Biochemist: Our target is a bacterial DNA polymerase, possibly just one domain of it: MRPVDVDMRRLRRVCERYGVASLEVFGSVARGEDGPDSDVDLLFTLKPGFRLGFSLFDLEDDLSAVFGRPVDLVRRSSVNQYIRQQVLDDARPLYAA

The binder is a nanobody, numbered sequentially along its chain, and it starts as: QVQLVESGGGLVQAGGSLRLSCAASGFLFNVGYMGWYRQAPGKEREFVAAIRTSDGKTYYADSVKGRFTISRDNAKNTVYLQMNSLKPEDTAVYYCAVEDRLGGRPSDAIIYWGQGTQVTVSS

Predicted structure:
Amino acid sequence: MRPVDVDMRRLRRVCERYGVASLEVFGSVARGEDGPDSDVDLLFTLKPGFRLGFSLFDLEDDLSAVFGRPVDLVRRSSVNQYIRQQVLDDARPLYAA
Amino acid sequence: QVQLVESGGGLVQAGGSLRLSCAASGFLFNVGYMGWYRQAPGKEREFVAAIRTSDGKTYYADSVKGRFTISRDNAKNTVYLQMNSLKPEDTAVYYCAVEDRLGGRPSDAIIYWGQGTQVTVSS
């Protein structure tokens, strides 16, 4: 079962358009502690050679539309070292290219 | 060849205002975003503000929300950053950036950078 209910066809289409290699859910949604207004926290990676500058905002908006709730994207490599292990321990796979 | 030229930087007292401009020249195929990053000495370059060209939607770093306003001239490839209520921590080199999507896909985009303009806010 997926860690969150989401239209996987729409999710894949968005991820392919932006060059996303992986998505993982973390935070309250991954722990099953979310309310109806909770953001969906996602860790992402990009395919080798792909970069997103300002278009990261489009990706976040498009993913929010797919989930029907606000999405907060965090680059997997940028996770703060002091909370990194906790975040990675919570993380649940959602998408892989 | 695409060139980005920033202007409007300078020295200003805390609480003051500056307006940065960035003019893009050369052939740009399909600009999706224009915006600003900044880099203080010894720190990594950080996002400040962006404007989406398709609908004018704006995005700001939390540290500048309510103080900075990004805008652009639709008739020109020119973007502006109005910086109000400036603080010493806003001191940095400000870089204009333009994202050209070429074939329309964000994953194919090229990001052009300006040379930077210094903003110094004294207490």

How does it sit?

Structural biologist: Every structure and binding outcome here is computed, not measured. Binder Y33, Y37, F47, A50 and A97 surround F54 on a target helix. Binder R52 and K57 form salt bridges with that helix's acidic residues, while CDR3 reaches target S55, Y18 and F50. Each variant is compared with the template, the best design so far.

Biochemist: Is the F29S, V31I, L102R variant predicted to bind worse?

Structural biologist: No, about equally. None of these positions holds a steady target contact before or after, and the template stays.

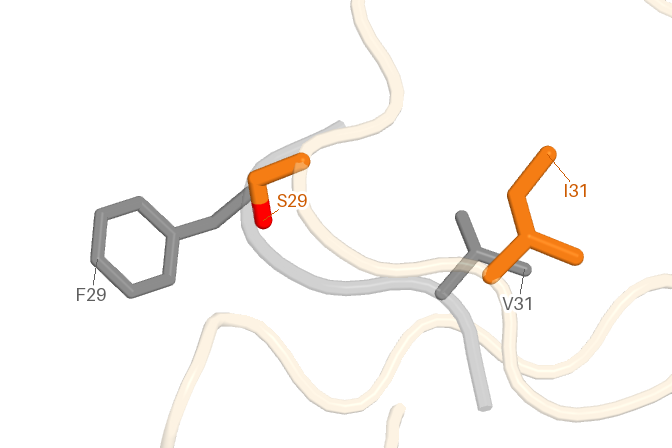
F29S and V31I with no target residue nearby, in the close-up colours of gray for old side chains, orange for new and blue for the target. Only one of the repeated predictions is pictured each time, with dashes for its possible hydrogen bonds; the text goes by what most predictions agree on, which may be fewer bonds.

Biochemist: Could L102R alone cost the binder some grip?

Structural biologist: No, the modelled grip stays as before. This CDR3 arginine finds no partner on the target, so it isn't kept.

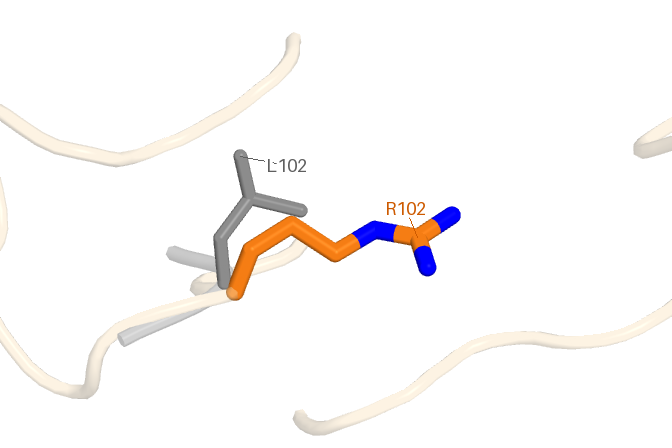
L102R, with no target residue close enough to draw.

Biochemist: Is predicted binding impaired by R52N, K57R and R101Y?

Structural biologist: No, it's preserved. Binder positions 52 and 101 lose their salt bridges, but R57 in CDR2 reaches both target D58 and D61, which may compensate. The template stands.

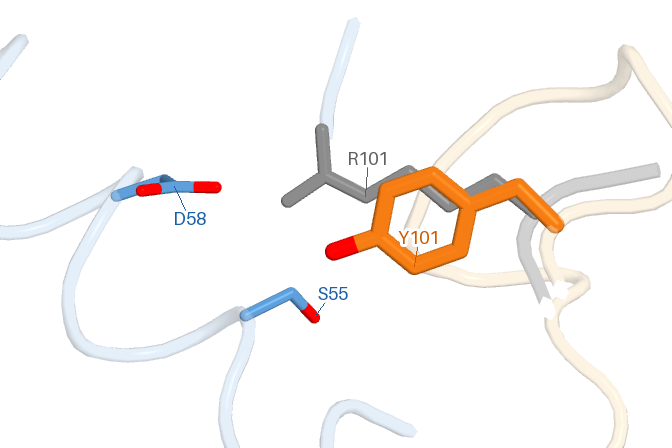
R101Y beside target S55 and D58.

Biochemist: Are M34S, K57G and S107G together favourable or unfavourable?

Structural biologist: Neither; they look neutral in the model and aren't adopted. Binder 34 still only grazes target F54, and G57 loses the bridge to target D61. G107 gives up contacts with target R17, Y18 and F50 but hydrogen-bonds backbone to backbone with R51, perhaps a fair trade.

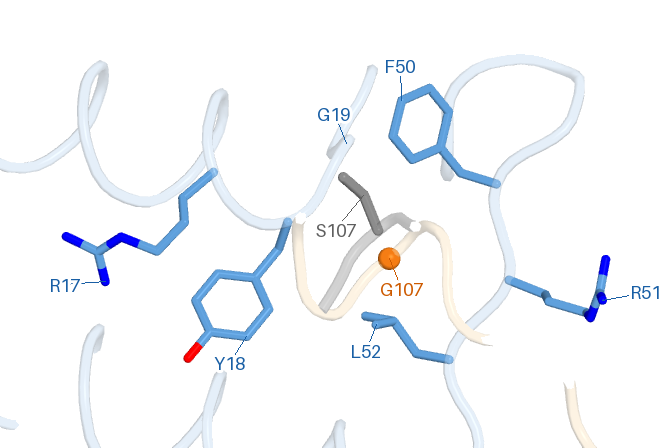
S107G near target R17, Y18, F50 and R51.

Biochemist: Should we expect the Y33W, R101H, S107A variant to bind worse?

Structural biologist: No, better, and it becomes the template. In CDR1, W33 leaves target S55 but still packs against F54, F57 and D58 and hydrogen-bonds to D58. H101 keeps the bond to target S55 without the salt bridge. A107 loses the bond to target R17 yet still rests on Y18 and F50. The broader tryptophan ring may suit the target's phenylalanines, but no mutation is isolated.

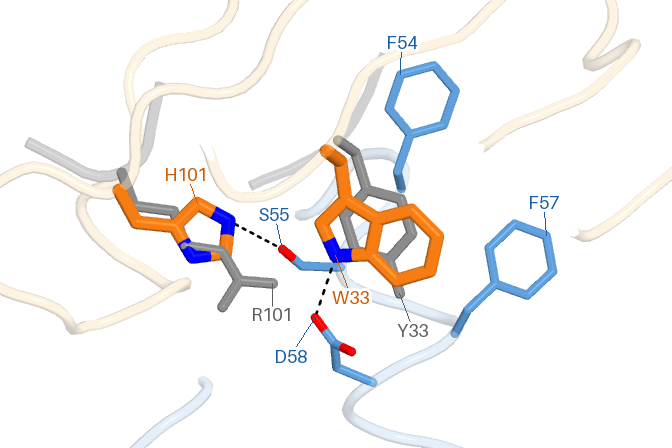
Y33W and R101H with target F54, S55, F57 and D58.

Biochemist: Could A50P, Y59M and P106L loosen the grip?

Structural biologist: Yes, it's predicted to loosen, so they're dropped. P50 adds packing on target F57, but M59, lacking a hydroxyl, loses the hydrogen bond to target D61. L106 keeps target Y18 but loses R17, and binder F47 leaves target F54. Any of those losses could matter.

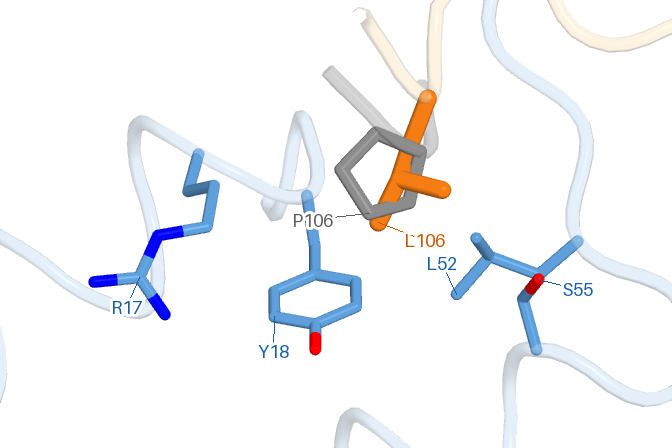
P106L near target R17, Y18, L52 and S55.

Biochemist: Is binding impaired by G35L with P106L?

Structural biologist: Yes, severely in the prediction, which finds no reliable pose. Binder G35 lies at the edge of target F54, so leucine may crowd it, though the CDR3 proline changes too. Neither is kept.

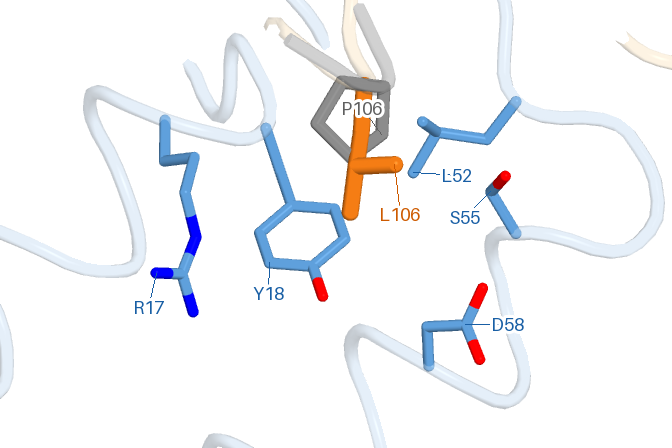
P106L with target R17, Y18, L52, S55 and D58.

Biochemist: How would you class Y59L, E99Y and R105Y: favourable or unfavourable?

Structural biologist: Strongly unfavourable as computed, and discarded. No trustworthy pose emerges. Binder R105 was peripheral, but Y59 hydrogen-bonded to target D61, and E99 to S55 and the F54 backbone, so losing those polar anchors is a plausible cause.

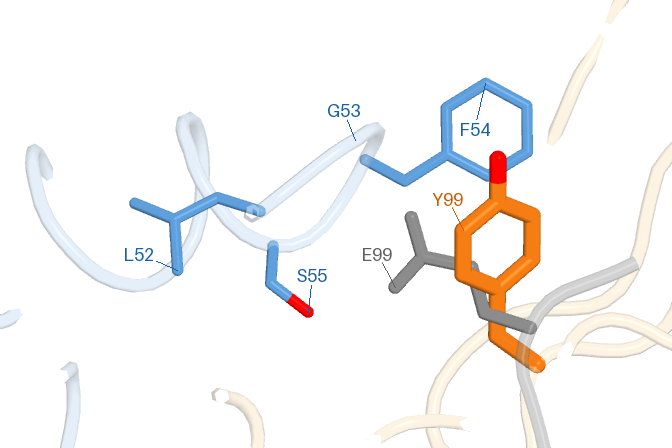
E99Y beside target L52, G53, F54 and S55.

Biochemist: Is the D108L, I111L variant expected to bind worse?

Structural biologist: Yes, worse, so the template holds. In CDR3, position 108 loses a faint touch on target F50, while L111 gains packing on target F54. Those contacts don't explain the decline.

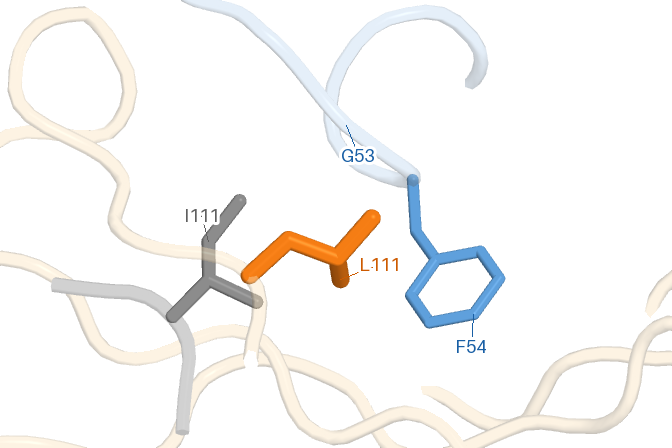
I111L near target G53 and F54.

Biochemist: Could F29K cost some grip?

Structural biologist: No, the predicted grip is much the same. Neither side chain at this CDR1 position engages the target, and the template is unchanged.

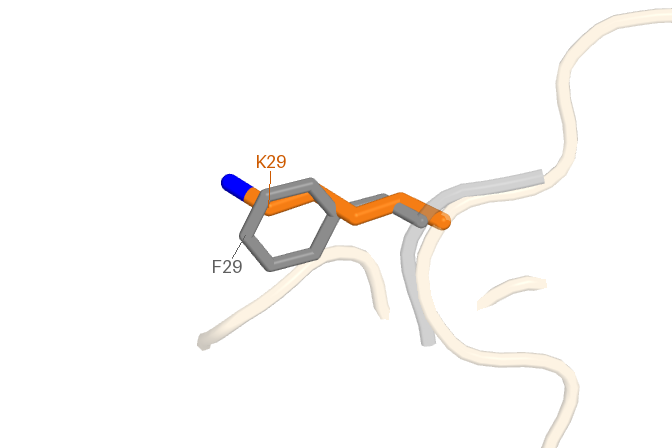
F29K, with no target residue within drawing range.

Biochemist: Do G32P and D108L impair binding?

Structural biologist: Not at all; predicted binding is enhanced, making this the template. P32 has no steady contact and L108 only brushes target G49, F50 and R51. However, the backbones of binder A107 and A109 now hydrogen-bond to target R51, and that of P106 to S55, while H101 lets go of S55. CDR3 seems to settle differently, though neither mutation can be credited alone.

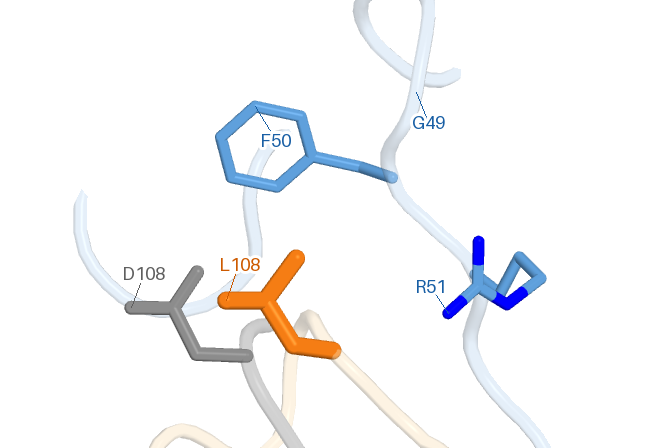
D108L alongside target G49, F50 and R51.

Biochemist: Tell me whether G35R is favourable or unfavourable.

Structural biologist: Very unfavourable in the model, with no dependable pose, so glycine stays. This mutation stands alone, suggesting that the binder needs the space at 35 to accommodate target F54.

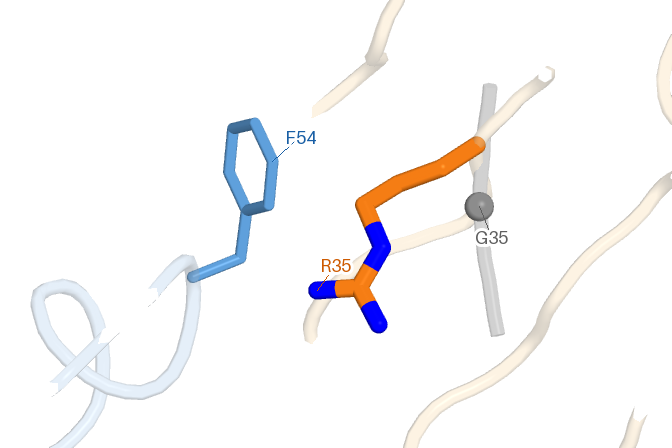
G35R next to target F54.

Biochemist: Is the G35V, Y59F, A107Y variant going to bind worse?

Structural biologist: Yes, far worse by prediction, and it's set aside without a credible pose. Even valine may crowd target F54. But F59 also lacks the hydroxyl that bonded to target D61, and Y107 adds bulk by target Y18 and F50.

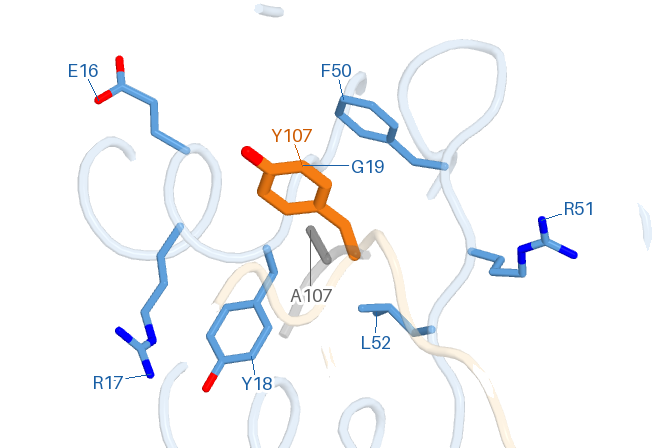
A107Y near target R17, Y18, F50 and R51.

Biochemist: Could G35L, R52N and A107W weaken the hold?

Structural biologist: Yes, the computed hold weakens greatly, and none is retained. The pose is again uncertain. N52 removes a charge facing target D58 and D61, and W107 is bulky, but filling position 35 is the thread shared with earlier failures.

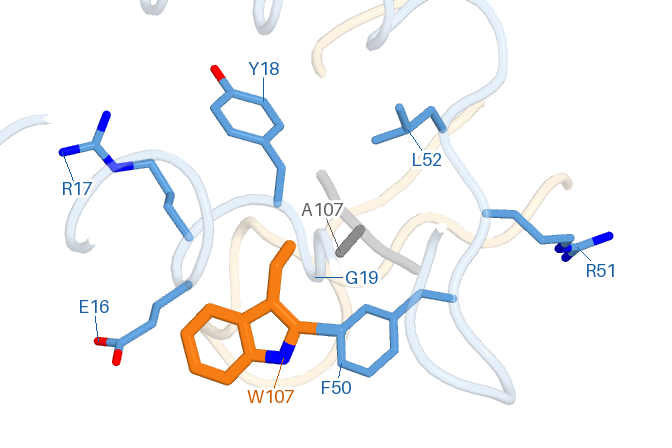
A107W near target R17, Y18, F50 and R51.

Biochemist: On the current template, is binding impaired by F29K?

Structural biologist: No, it's predicted to improve, and K29 joins the template. It still has no steady target contact, and binder W33 loses packing on target S55, so contacts don't explain the gain. The same mutation looked neutral before G32P and D108L, so any benefit may depend on context.

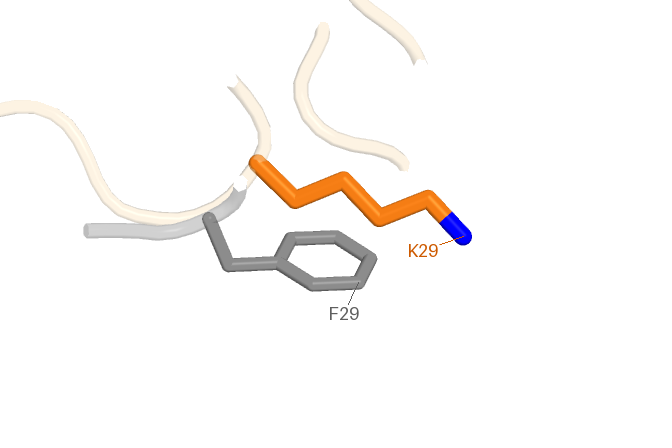
F29K on the later template, with no target residue near enough to show.

Biochemist: Are Y59Q, A107D and A109G favourable or unfavourable?

Structural biologist: Markedly unfavourable in the prediction, so they're left out. Q59 keeps target F57 but loses D61. D107 keeps target F50 but loses Y18 and the R51 backbone bond, and G109 loses its R51 bonds and L52 packing. A charge beside aromatics and a floppier backbone may both unsettle CDR3.

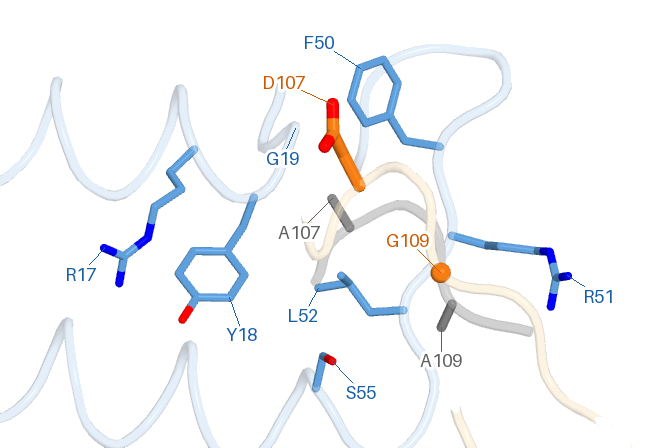
A107D and A109G with target Y18, F50, R51 and L52.

Biochemist: Is the K57N, P106Q, A107F variant predicted to bind worse?

Structural biologist: Yes, worse, leaving the template in place. F107 adds packing on target R17, and Q106 trades a backbone bond to target S55 for a bond to D58. N57 loses the bridge to target D61, but K57G did too in a neutral variant, so the cause is unclear.

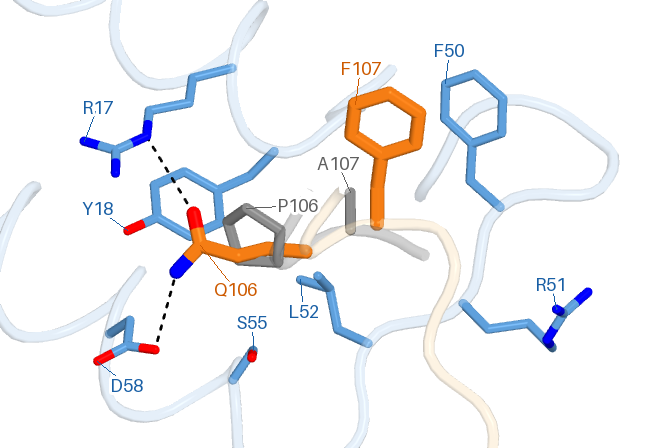
A107F and P106Q with target R17, Y18, F50, S55 and D58.

Biochemist: Could M34Y and E99M cost some grip?

Structural biologist: Yes, a great deal in the model, which yields no convincing pose; both are dropped. Methionine can't replace E99's hydrogen bonds to target S55 and the F54 and S55 backbone. Position 34 barely reached the target, though tyrosine there might disturb the fold.

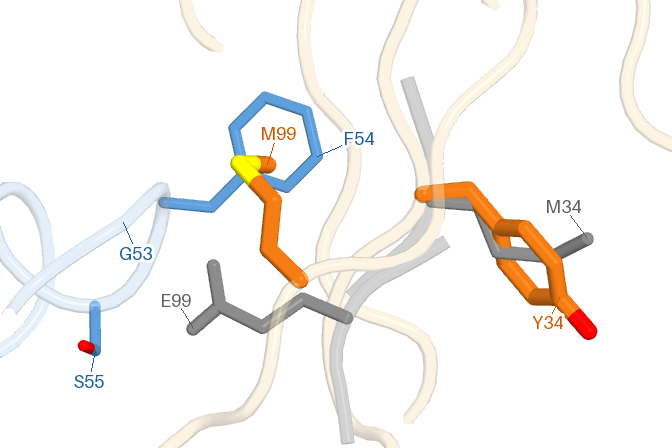
E99M and M34Y laid onto the earlier design's pose, with target G53, F54 and S55.

Biochemist: Is binding impaired by M34F, A107G and I111K?

Structural biologist: No, predicted binding is preserved, and the template remains. F34 still just skims target F54, while K111 packs on it. G107 loses target Y18 and F50 but keeps the R51 backbone bond. Tolerating a ring at 34 points toward E99M as the previous variant's problem.

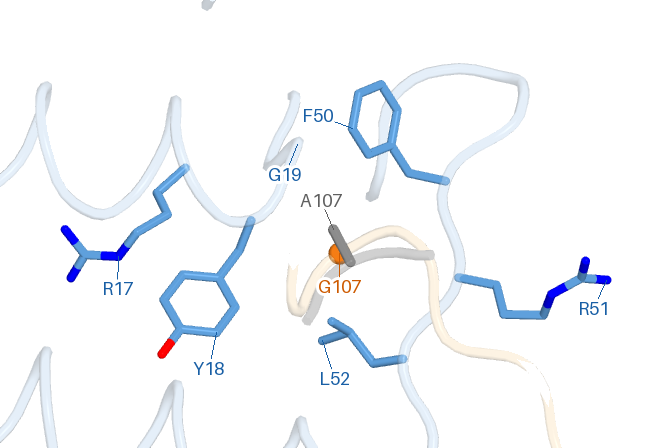
A107G near target Y18, F50, R51 and L52.

Biochemist: Which design is best overall?

Structural biologist: The one carrying F29K, G32P, Y33W, R101H, S107A and D108L. It's predicted to bind far better than the start, with moderate confidence in its interface: QVQLVESGGGLVQAGGSLRLSCAASGFLKNVPWMGWYRQAPGKEREFVAAIRTSDGKTYYADSVKGRFTISRDNAKNTVYLQMNSLKPEDTAVYYCAVEDHLGGRPALAIIYWGQGTQVTVSS

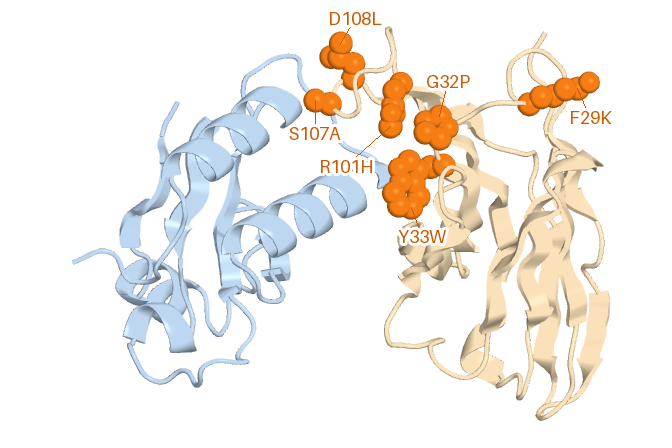
The final complex, with the target pale blue, the binder pale orange and side chains differing from the start as orange spheres.

Biochemist: What does this target want from a binder?

Structural biologist: The predictions favor a hydrophobic pocket for target F54, lined by binder W33, Y37, F47, A50 and A97, with glycine leaving room at 35. They favor a carboxylate at 99 for target S55 and the nearby backbone, tyrosine at 59 for target F57 and D61, and positive charge in CDR2 facing target D58 and D61, although individual salt bridges appear expendable.

In CDR3 they favor P106, a small uncharged residue at 107 and A109, with backbone bonds to target R51. Avoid a larger residue at 35 above all. Replacing Y59, E99 or P106, or putting bulk or negative charge at 107, also looks risky, though those mutations appear only in combinations.